# Tuning an antibody against a bacterial single-stranded DNA-binding protein

A lone tyrosine sits among the leucines and isoleucines of a mostly helical site, surrounded by charged and polar residues. This is the surface our antibody Fv faces on its target, a bacterial single-stranded DNA-binding protein. Every structure and binding outcome here comes from a prediction model, not from measurement.

Target sequence: MIDVNKLLEEAIRETENLKEGEVFLVRDLFKGYMWNRIAVNERLLLGILFLNYVHTNKGCLQAIEKTSSHQQKYKKTQRY

Starting antibody: VH: EVQLVQSGAEVKKPGASVKVSCKASGYTYRYALIYWVRQAPGQGLEWIGEIKLPNGSTNFNEKFKSRATLTVDTSTSTAYLELSSLRSEDTAVYYCARVFPETYWGQGTLVTVSS VL: DIQMTQSPSSLSASVGDRVTITCKASQNVGRVLAWFQQKPGKAPKGLIYSAFVLQSGVPSRFSGSGSGTDFTLTISSLQPEDFATYYCQQLLSLPATFGQGTKVEIK

The predicted pose of the binder on its target:
């Protein structure tokens, strides 16, 4: 069982490297091989938790429209 | 294991200030959202405000905005709530809570304001 | 401010009962909702976050459901240690308001 909360912390840490205006998916915050190791059910939970983080922190990330395949997109709004 | 340990009970006179500390141990404060909440005797929970790590930005319930200050000392992993111009209706147990992503609560700090 | 209204305010139940508590938000809060348990003289304890995700160490008899404005906490088979007051909290809008609480008492 993978600790999804640890993955969430890694994702949040990676957002510090984004430039203002960049649009991304949660998977873009991981190296491809690391993403592939995460089980599908854990990726889904991670997505829900990341969206919750963006909404509760109200920081420099904004949830925007989903992709045509219903993946949640995000935008870096300002740097910290 | 995440633990939040708060400072001890305080007795204050009206008009004074109180500063409550909340020290985190176990997992890190680095990417945390810290809430401060109070509970008057026999009452429900009332949200006072929040401080976000790592940048230290704050938001407050308007009821407390003029009297409350939230700070964090990252070197000691300690968050602080300072509430000034105390009144008897400020008598309550004051809690800190780390909210990201699971919520862990401090044990509470009783602040009694009496003349 | 978003008002959170819990129902019922109190209930009496026996060990083994299925208990359902509801929480209604005055505005859409999505899934940005948490549930807490509080025993007398103790700090609240986290149970559920994101409306349905069980916090670590919380027994599987607890479950949460709902989104938007209507939320439910369910205890599938009440245990002696579950007699407590339960609170919901929305975390979407400032101030991050709590419901008034639901006291679960032994019948």
């Amino acid at each position: 069982m993978i600790d999804v909360n640890k993955l969430l912390e890694e994702a949040i840490r990676e957002t510090e490297n984004l430039k203002e205006g960049e649009v991304f998916l949660v998977r873009d915050l991981f190296k491809g091989y690391m993403w592939n190791r995460i089980a599908v059910n854990e990726r889904l939970l991670l997505g829900i938790l990341f969206l919750n983080y963006v909404h509760t922190n109200k920081g420099c990330l904004q949830a925007i429209e989903k992709t045509s395949s219903h993946q949640q997109k995000y935008k870096k709004t300002q740097r910290y | 294991e995440v633990q939040l340990v708060q400072s001890g009970a305080e007795v204050k006179k009206p008009g004074a200030s109180v500063k409550v500390s909340c020290k985190a141990s176990g997992y890190t404060y680095r990417y945390a959202l810290i809430y401060w909440v109070r509970q008057a005797p026999g009452q429900g929970l009332e949200w006072i405000g929040e401080i976000k790590l790592p940048n230290g930005s704050t938001n407050f319930n308007e009821k407390f905005k003029s009297r409350a200050t939230l700070t964090v000392d990252t070197s000691t992993s300690t968050a602080y709530l300072e509430l000034s111009s105390l009144r008897s209706e400020d008598t309550a147990v004051y809690y800190c809570a780390r909210v990201f992503p699971e919520t862990y609560w401090g044990q509470g700090t009783l602040v009694t304001v009496s003349s | 401010d978003i008002q959170m209204t819990q129902s019922p305010s109190s209930l009496s139940a026996s060990v083994g009962d299925r208990v359902t508590i509801t929480c209604k938000a005055s505005q859409n809060v999505g899934r940005v909702l948490a549930w807490f348990q509080q025993k007398p003289g103790k700090a609240p304890k986290g149970l559920i976050y994101s409306a349905f995700v069980l916090q670590s160490g919380v027994p599987s008899r607890f479950s949460g459901s709902g989104s938007g404005t209507d939320f439910t906490l369910t205890i599938s088979s009440l245990q002696p240690e579950d007699f407590a007051t339960y609170y919901c909290q929305q975390l979407l809008s400032l101030p991050a308001t709590f419901g008034q609480g639901t006291k679960v008492e032994i019948k």

Heavy and light chain residues carry the prefixes H: and L:, numbered sequentially along each chain; target residues have no prefix. Each candidate is built on, and compared with, the current lead, the best design so far.

## L to K at position H:33

Problem: What does lysine do in place of this CDR-H1 leucine?

Solution: It is predicted to strengthen binding greatly, and becomes the current lead. Leucine only grazes T56, whereas lysine hydrogen bonds to its backbone, probably helped by its long reach and polar tip. Elsewhere, H:F100 gains packing against E9 and L:V32 against N52, while hydrogen bonds to N57 and K58 disappear.

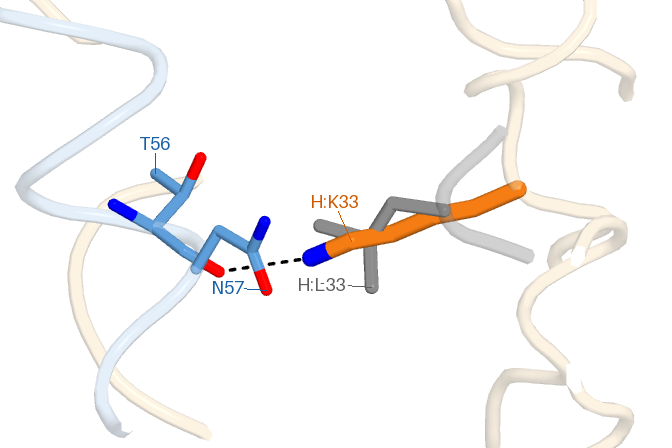
L to K at position H:33 beside T56 and N57, with the old side chain gray, the new one orange and target residues blue. Each close-up shows one of several predicted models, with close polar atoms joined by dashes; a bond that most other predictions lack is treated as absent in the text.

## Y to S at position H:29

Problem: How does a small serine compare with this CDR-H1 tyrosine?

Solution: Predicted binding is about the same, so the lead stands. Tyrosine hydrogen bonds to D3 and packs against N5, K6 and E9. Serine offers just a hydrogen bond to E9, suggesting that the ring's contacts are dispensable.

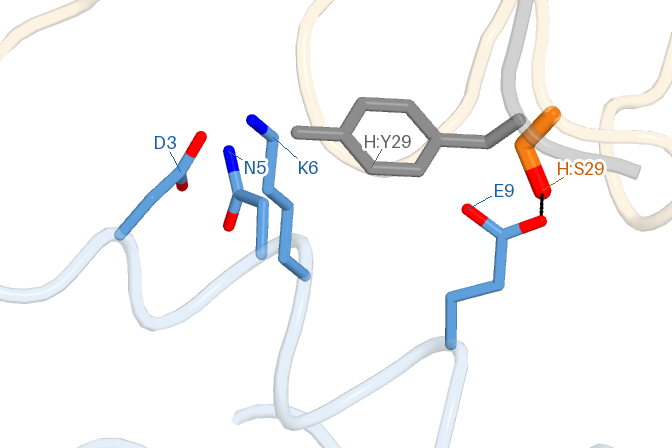
Y to S at position H:29, with D3, N5, K6 and E9.

## P to T at position H:101

Problem: What happens when threonine replaces the proline in CDR-H3?

Solution: This change is predicted to strengthen binding and is carried forward. Proline simply rests against N5. Threonine keeps that contact, adds a hydrogen bond to N5 and reaches L49. With both a hydroxyl and a methyl, it seems suited to a spot where polar and greasy surfaces meet.

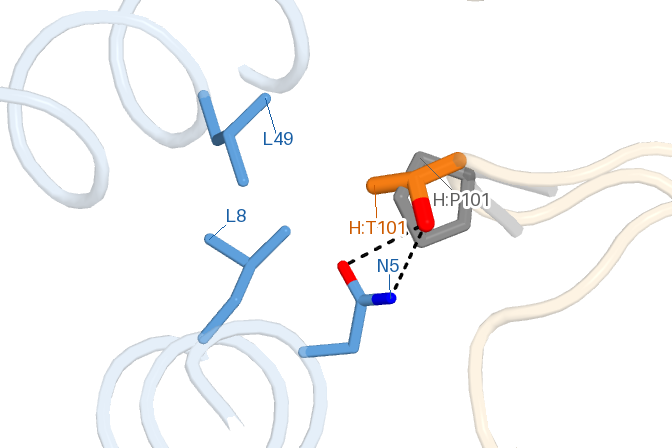
P to T at position H:101, with N5, L8 and L49.

## F to L at position H:100

Problem: How does leucine fare in place of the CDR-H3 phenylalanine?

Solution: It is predicted to weaken binding sharply, and phenylalanine stays. The ring lies across L8, E9 and I12; leucine holds L8 and touches Y53 but gives up the other two. Next door, H:T101 loses its packing on N5. The smaller side chain probably covers this largely hydrophobic patch less well.

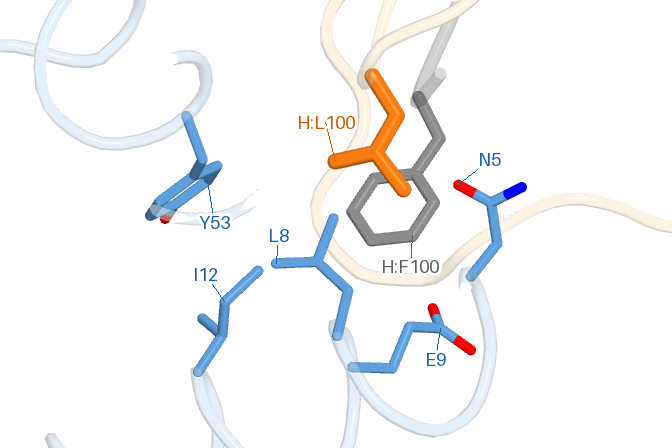
F to L at position H:100, with N5, L8, E9, I12 and Y53.

## G to K at position L:30 and V to A at position L:32

Problem: What comes of enlarging one CDR-L1 residue while shrinking another?

Solution: Together they are predicted to strengthen binding, and both enter the current lead. Glycine has no stable contact, while lysine lies against H55. Valine's packing on N52 gives way to a hydrogen bond from alanine's backbone, perhaps because the loop can settle closer. H:T101 lets go of L49. Neither change is tested alone, so the credit cannot be divided.

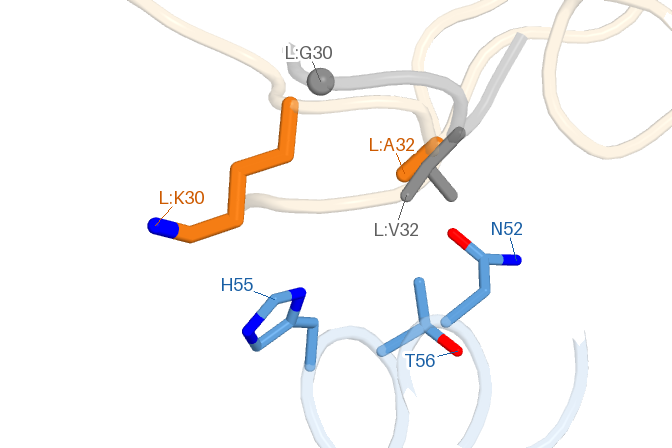
G to K at position L:30 and V to A at position L:32, with N52, H55 and T56.

## L to Y at position L:92

Problem: What is the effect of an aromatic ring at this CDR-L3 position?

Solution: Binding is predicted to hold steady, and leucine remains. Both residues pack against H55. Tyrosine also leans on K58 and hydrogen bonds to it through its own backbone, but L:Y49 loses a hydrogen bond to N5. The gains and losses may cancel.

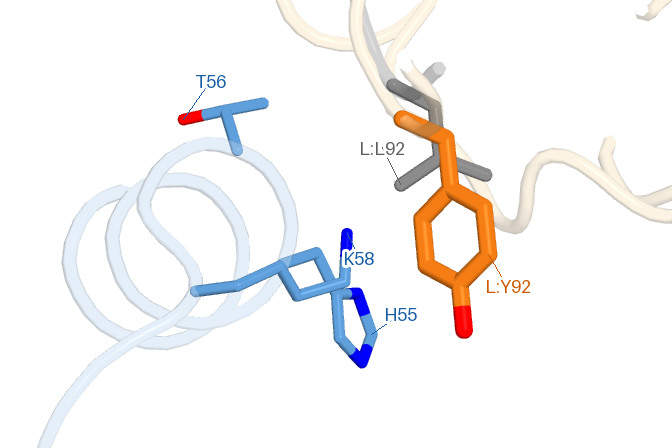
L to Y at position L:92, with H55, T56 and K58.

## Y to N at position H:29

Problem: How does asparagine's amide perform here in CDR-H1?

Solution: The model predicts essentially unchanged binding, and the lead is kept. Asparagine only packs on E9, leaving D3, N5 and K6 behind. H:Y27 loses its packing on E9, and H:R30 its backbone hydrogen bond there. The contacts do not explain why this costs so little.

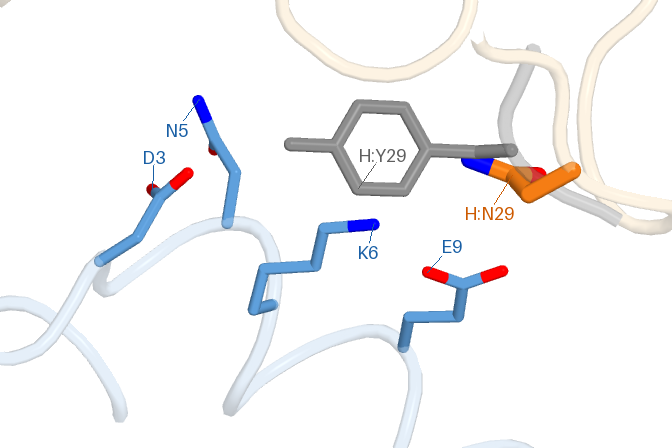
Y to N at position H:29, with D3, N5, K6 and E9.

## R to S at position H:30 and S to K at position L:50

Problem: What if CDR-H1 gives up a positive charge while CDR-L2 gains one?

Solution: The pair is predicted to weaken binding severely and is dropped. In the lead, H:R30 forms a salt bridge with E16, despite lying near the positive R13, and L:S50 hydrogen bonds to N52. The candidate cannot be placed on the target with confidence, so its contacts are unknown. Either change, or both, could be responsible.

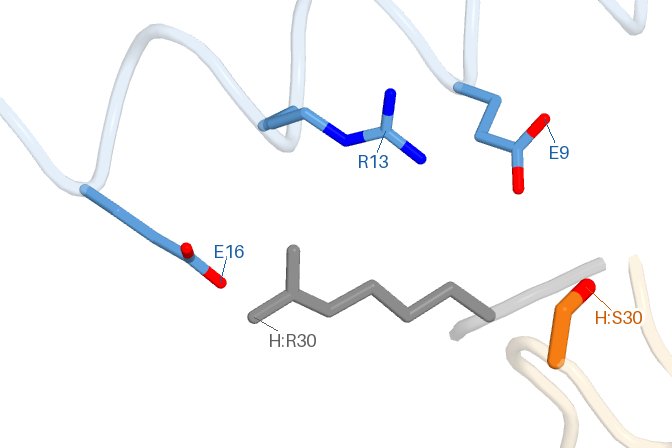
R to S at position H:30, with the candidate laid onto the earlier design's pose beside E9, R13 and E16.

## Y to R at position H:31

Problem: What does arginine make of this second CDR-H1 tyrosine position?

Solution: The change is predicted to weaken binding substantially, so tyrosine stays. Its ring packs against E9, I12, R13 and E16, and it hydrogen bonds to E16. Arginine forms a salt bridge with E16, keeps I12 and reaches Y80, but leaves E9 and R13. H:Y27 and H:Y29 lose contacts too. A charge pair apparently cannot replace the ring's broad fit.

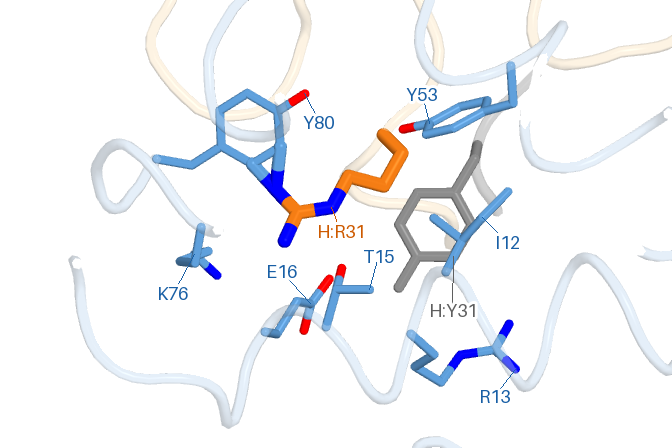
Y to R at position H:31, with target residues including I12, R13, E16 and Y80.

## Y to K at position H:31

Problem: And how does lysine behave at the same position?

Solution: It is predicted to weaken binding, though less than arginine, and is set aside. Lysine also pairs with E16, but packs only on I12. Both replacements lose E9 and R13, pointing to the value of the ring; repulsion from R13 may contribute as well.

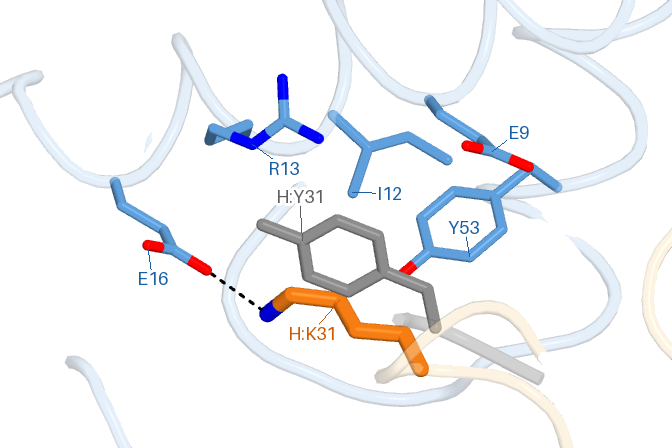
Y to K at position H:31, with E9, I12, R13, E16 and Y53.

## Y to R at position H:29

Problem: What does a positive charge do at this CDR-H1 position?

Solution: Predicted binding stays level, as does the choice of lead. Arginine forms salt bridges with D3 and E9 and packs on N5 and E9, while H:Y27 loses its hydrogen bond to K6 and packing on E9. Even well-matched charges seem to add little here.

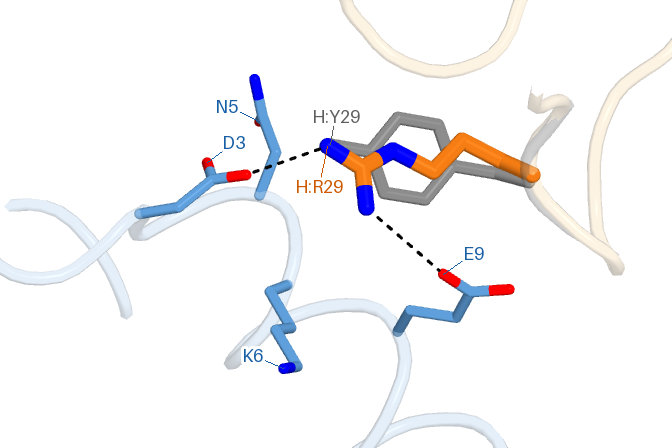
Y to R at position H:29, with D3, N5, K6 and E9.

## E to D at position H:102

Problem: What follows from shortening this CDR-H3 acid by one carbon?

Solution: It is predicted to leave binding much as it is, and is not adopted. Both acids merely brush N5, which probably makes their length unimportant. New packing of H:F100 on N5 and H:T101 on L49 brings no evident benefit.

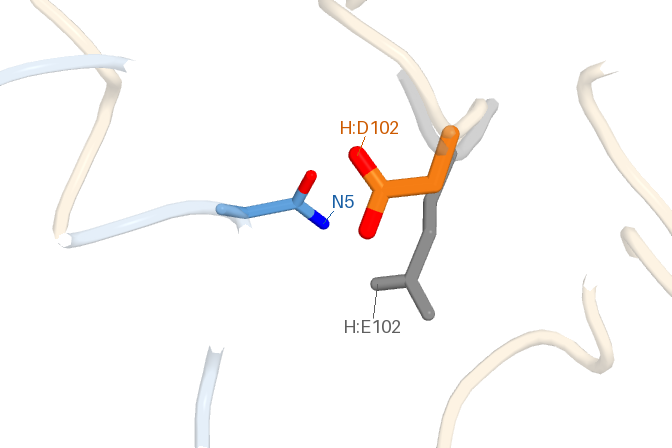
E to D at position H:102, beside N5.

## Y to M at position H:29

Problem: How does a flexible, nonpolar methionine compare with tyrosine in CDR-H1?

Solution: The two are predicted to bind about equally, and tyrosine remains. Methionine makes no lasting contact with the target, and its neighbors lose contacts with K6 and E9, although H:R30 gains packing on R13. Together with serine, asparagine and arginine, it suggests that the interface depends little on this side chain.

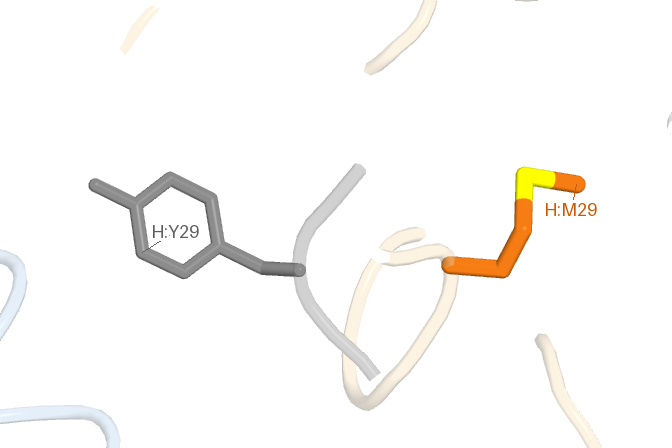
Y to M at position H:29, with the old binder laid onto the new pose and no target residue close enough to draw.

## T to V at position H:101

Problem: What happens when this CDR-H3 residue trades its hydroxyl for a methyl?

Solution: Valine is predicted to weaken binding, so threonine is retained. Though similar in shape, valine cannot supply the side-chain hydrogen bond to N5 and packs on L49 instead. Hydrogen bonds from L:Y49 to N5 and L:S50 to N52 also vanish. As with proline, the missing hydroxyl is the likely shortcoming.

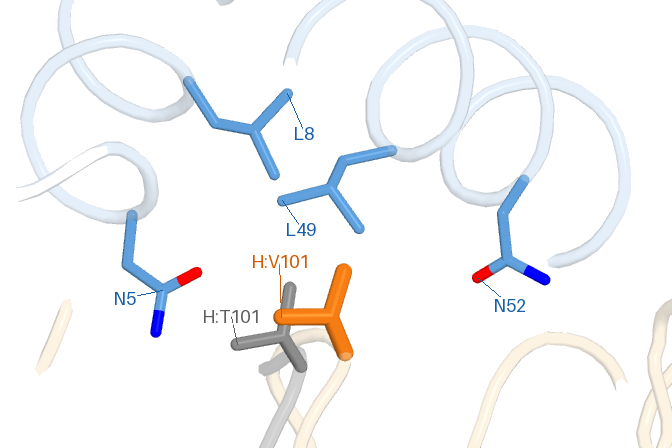
T to V at position H:101, with N5, L8, L49 and N52.

## F to Y at position H:100

Problem: What does adding a hydroxyl to the CDR-H3 ring do?

Solution: This candidate is predicted to weaken binding and is not kept. Phenylalanine packs against L8, E9, I12 and Y53 in the current lead. Tyrosine gains hydrogen bonding to the target backbone at N5 and E9, but packs only on N5 and L8. Its polar tip may draw the ring away from I12, a contact leucine also loses.

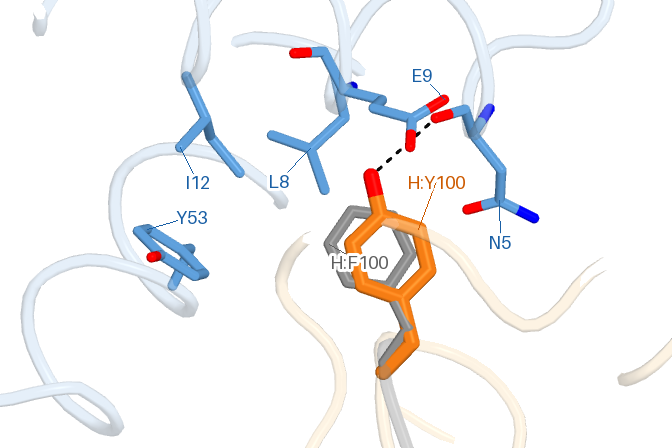
F to Y at position H:100, with N5, L8, E9, I12 and Y53.

## The final design

The best design combines H:K33, H:T101, L:K30 and L:A32. It has a confidently modelled interface and is predicted to bind much more strongly than the starting antibody.

Final antibody: VH: EVQLVQSGAEVKKPGASVKVSCKASGYTYRYAKIYWVRQAPGQGLEWIGEIKLPNGSTNFNEKFKSRATLTVDTSTSTAYLELSSLRSEDTAVYYCARVFTETYWGQGTLVTVSS VL: DIQMTQSPSSLSASVGDRVTITCKASQNVKRALAWFQQKPGKAPKGLIYSAFVLQSGVPSRFSGSGSGTDFTLTISSLQPEDFATYYCQQLLSLPATFGQGTKVEIK

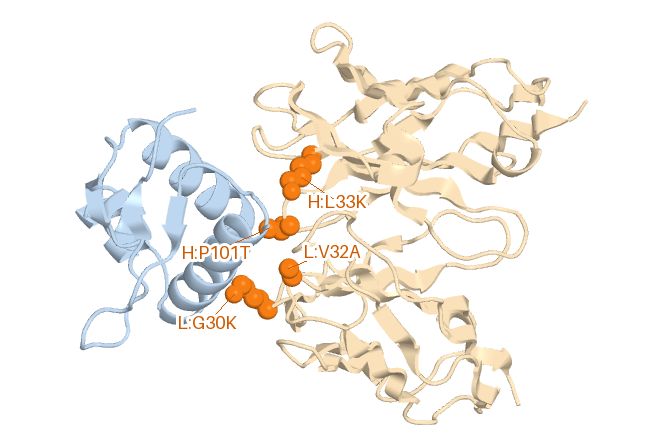
The whole final complex, with the target pale blue, the binder pale orange and side chains that differ from the start as orange spheres.

## What this target wants

The predictions favor two aromatic anchors: phenylalanine at H:100 over L8, E9, I12 and Y53, and tyrosine at H:31 along E9, I12, R13 and E16. Around them, they favor well-placed hydrogen bond donors, with lysine at H:33 reaching the T56 backbone and threonine at H:101 meeting N5. In the light chain, the preferred pairing is a long L:K30 against H55 with a small L:A32 beside N52.

H:29 tolerates varied side chains, and the swaps tried at L:92 and H:102 make little predicted difference. The predictions argue against leucine or tyrosine at H:100, a positive charge at H:31, valine at H:101, and combining serine at H:30 with lysine at L:50. Above all, they discourage trading an anchor's packing for a new salt bridge or hydrogen bond.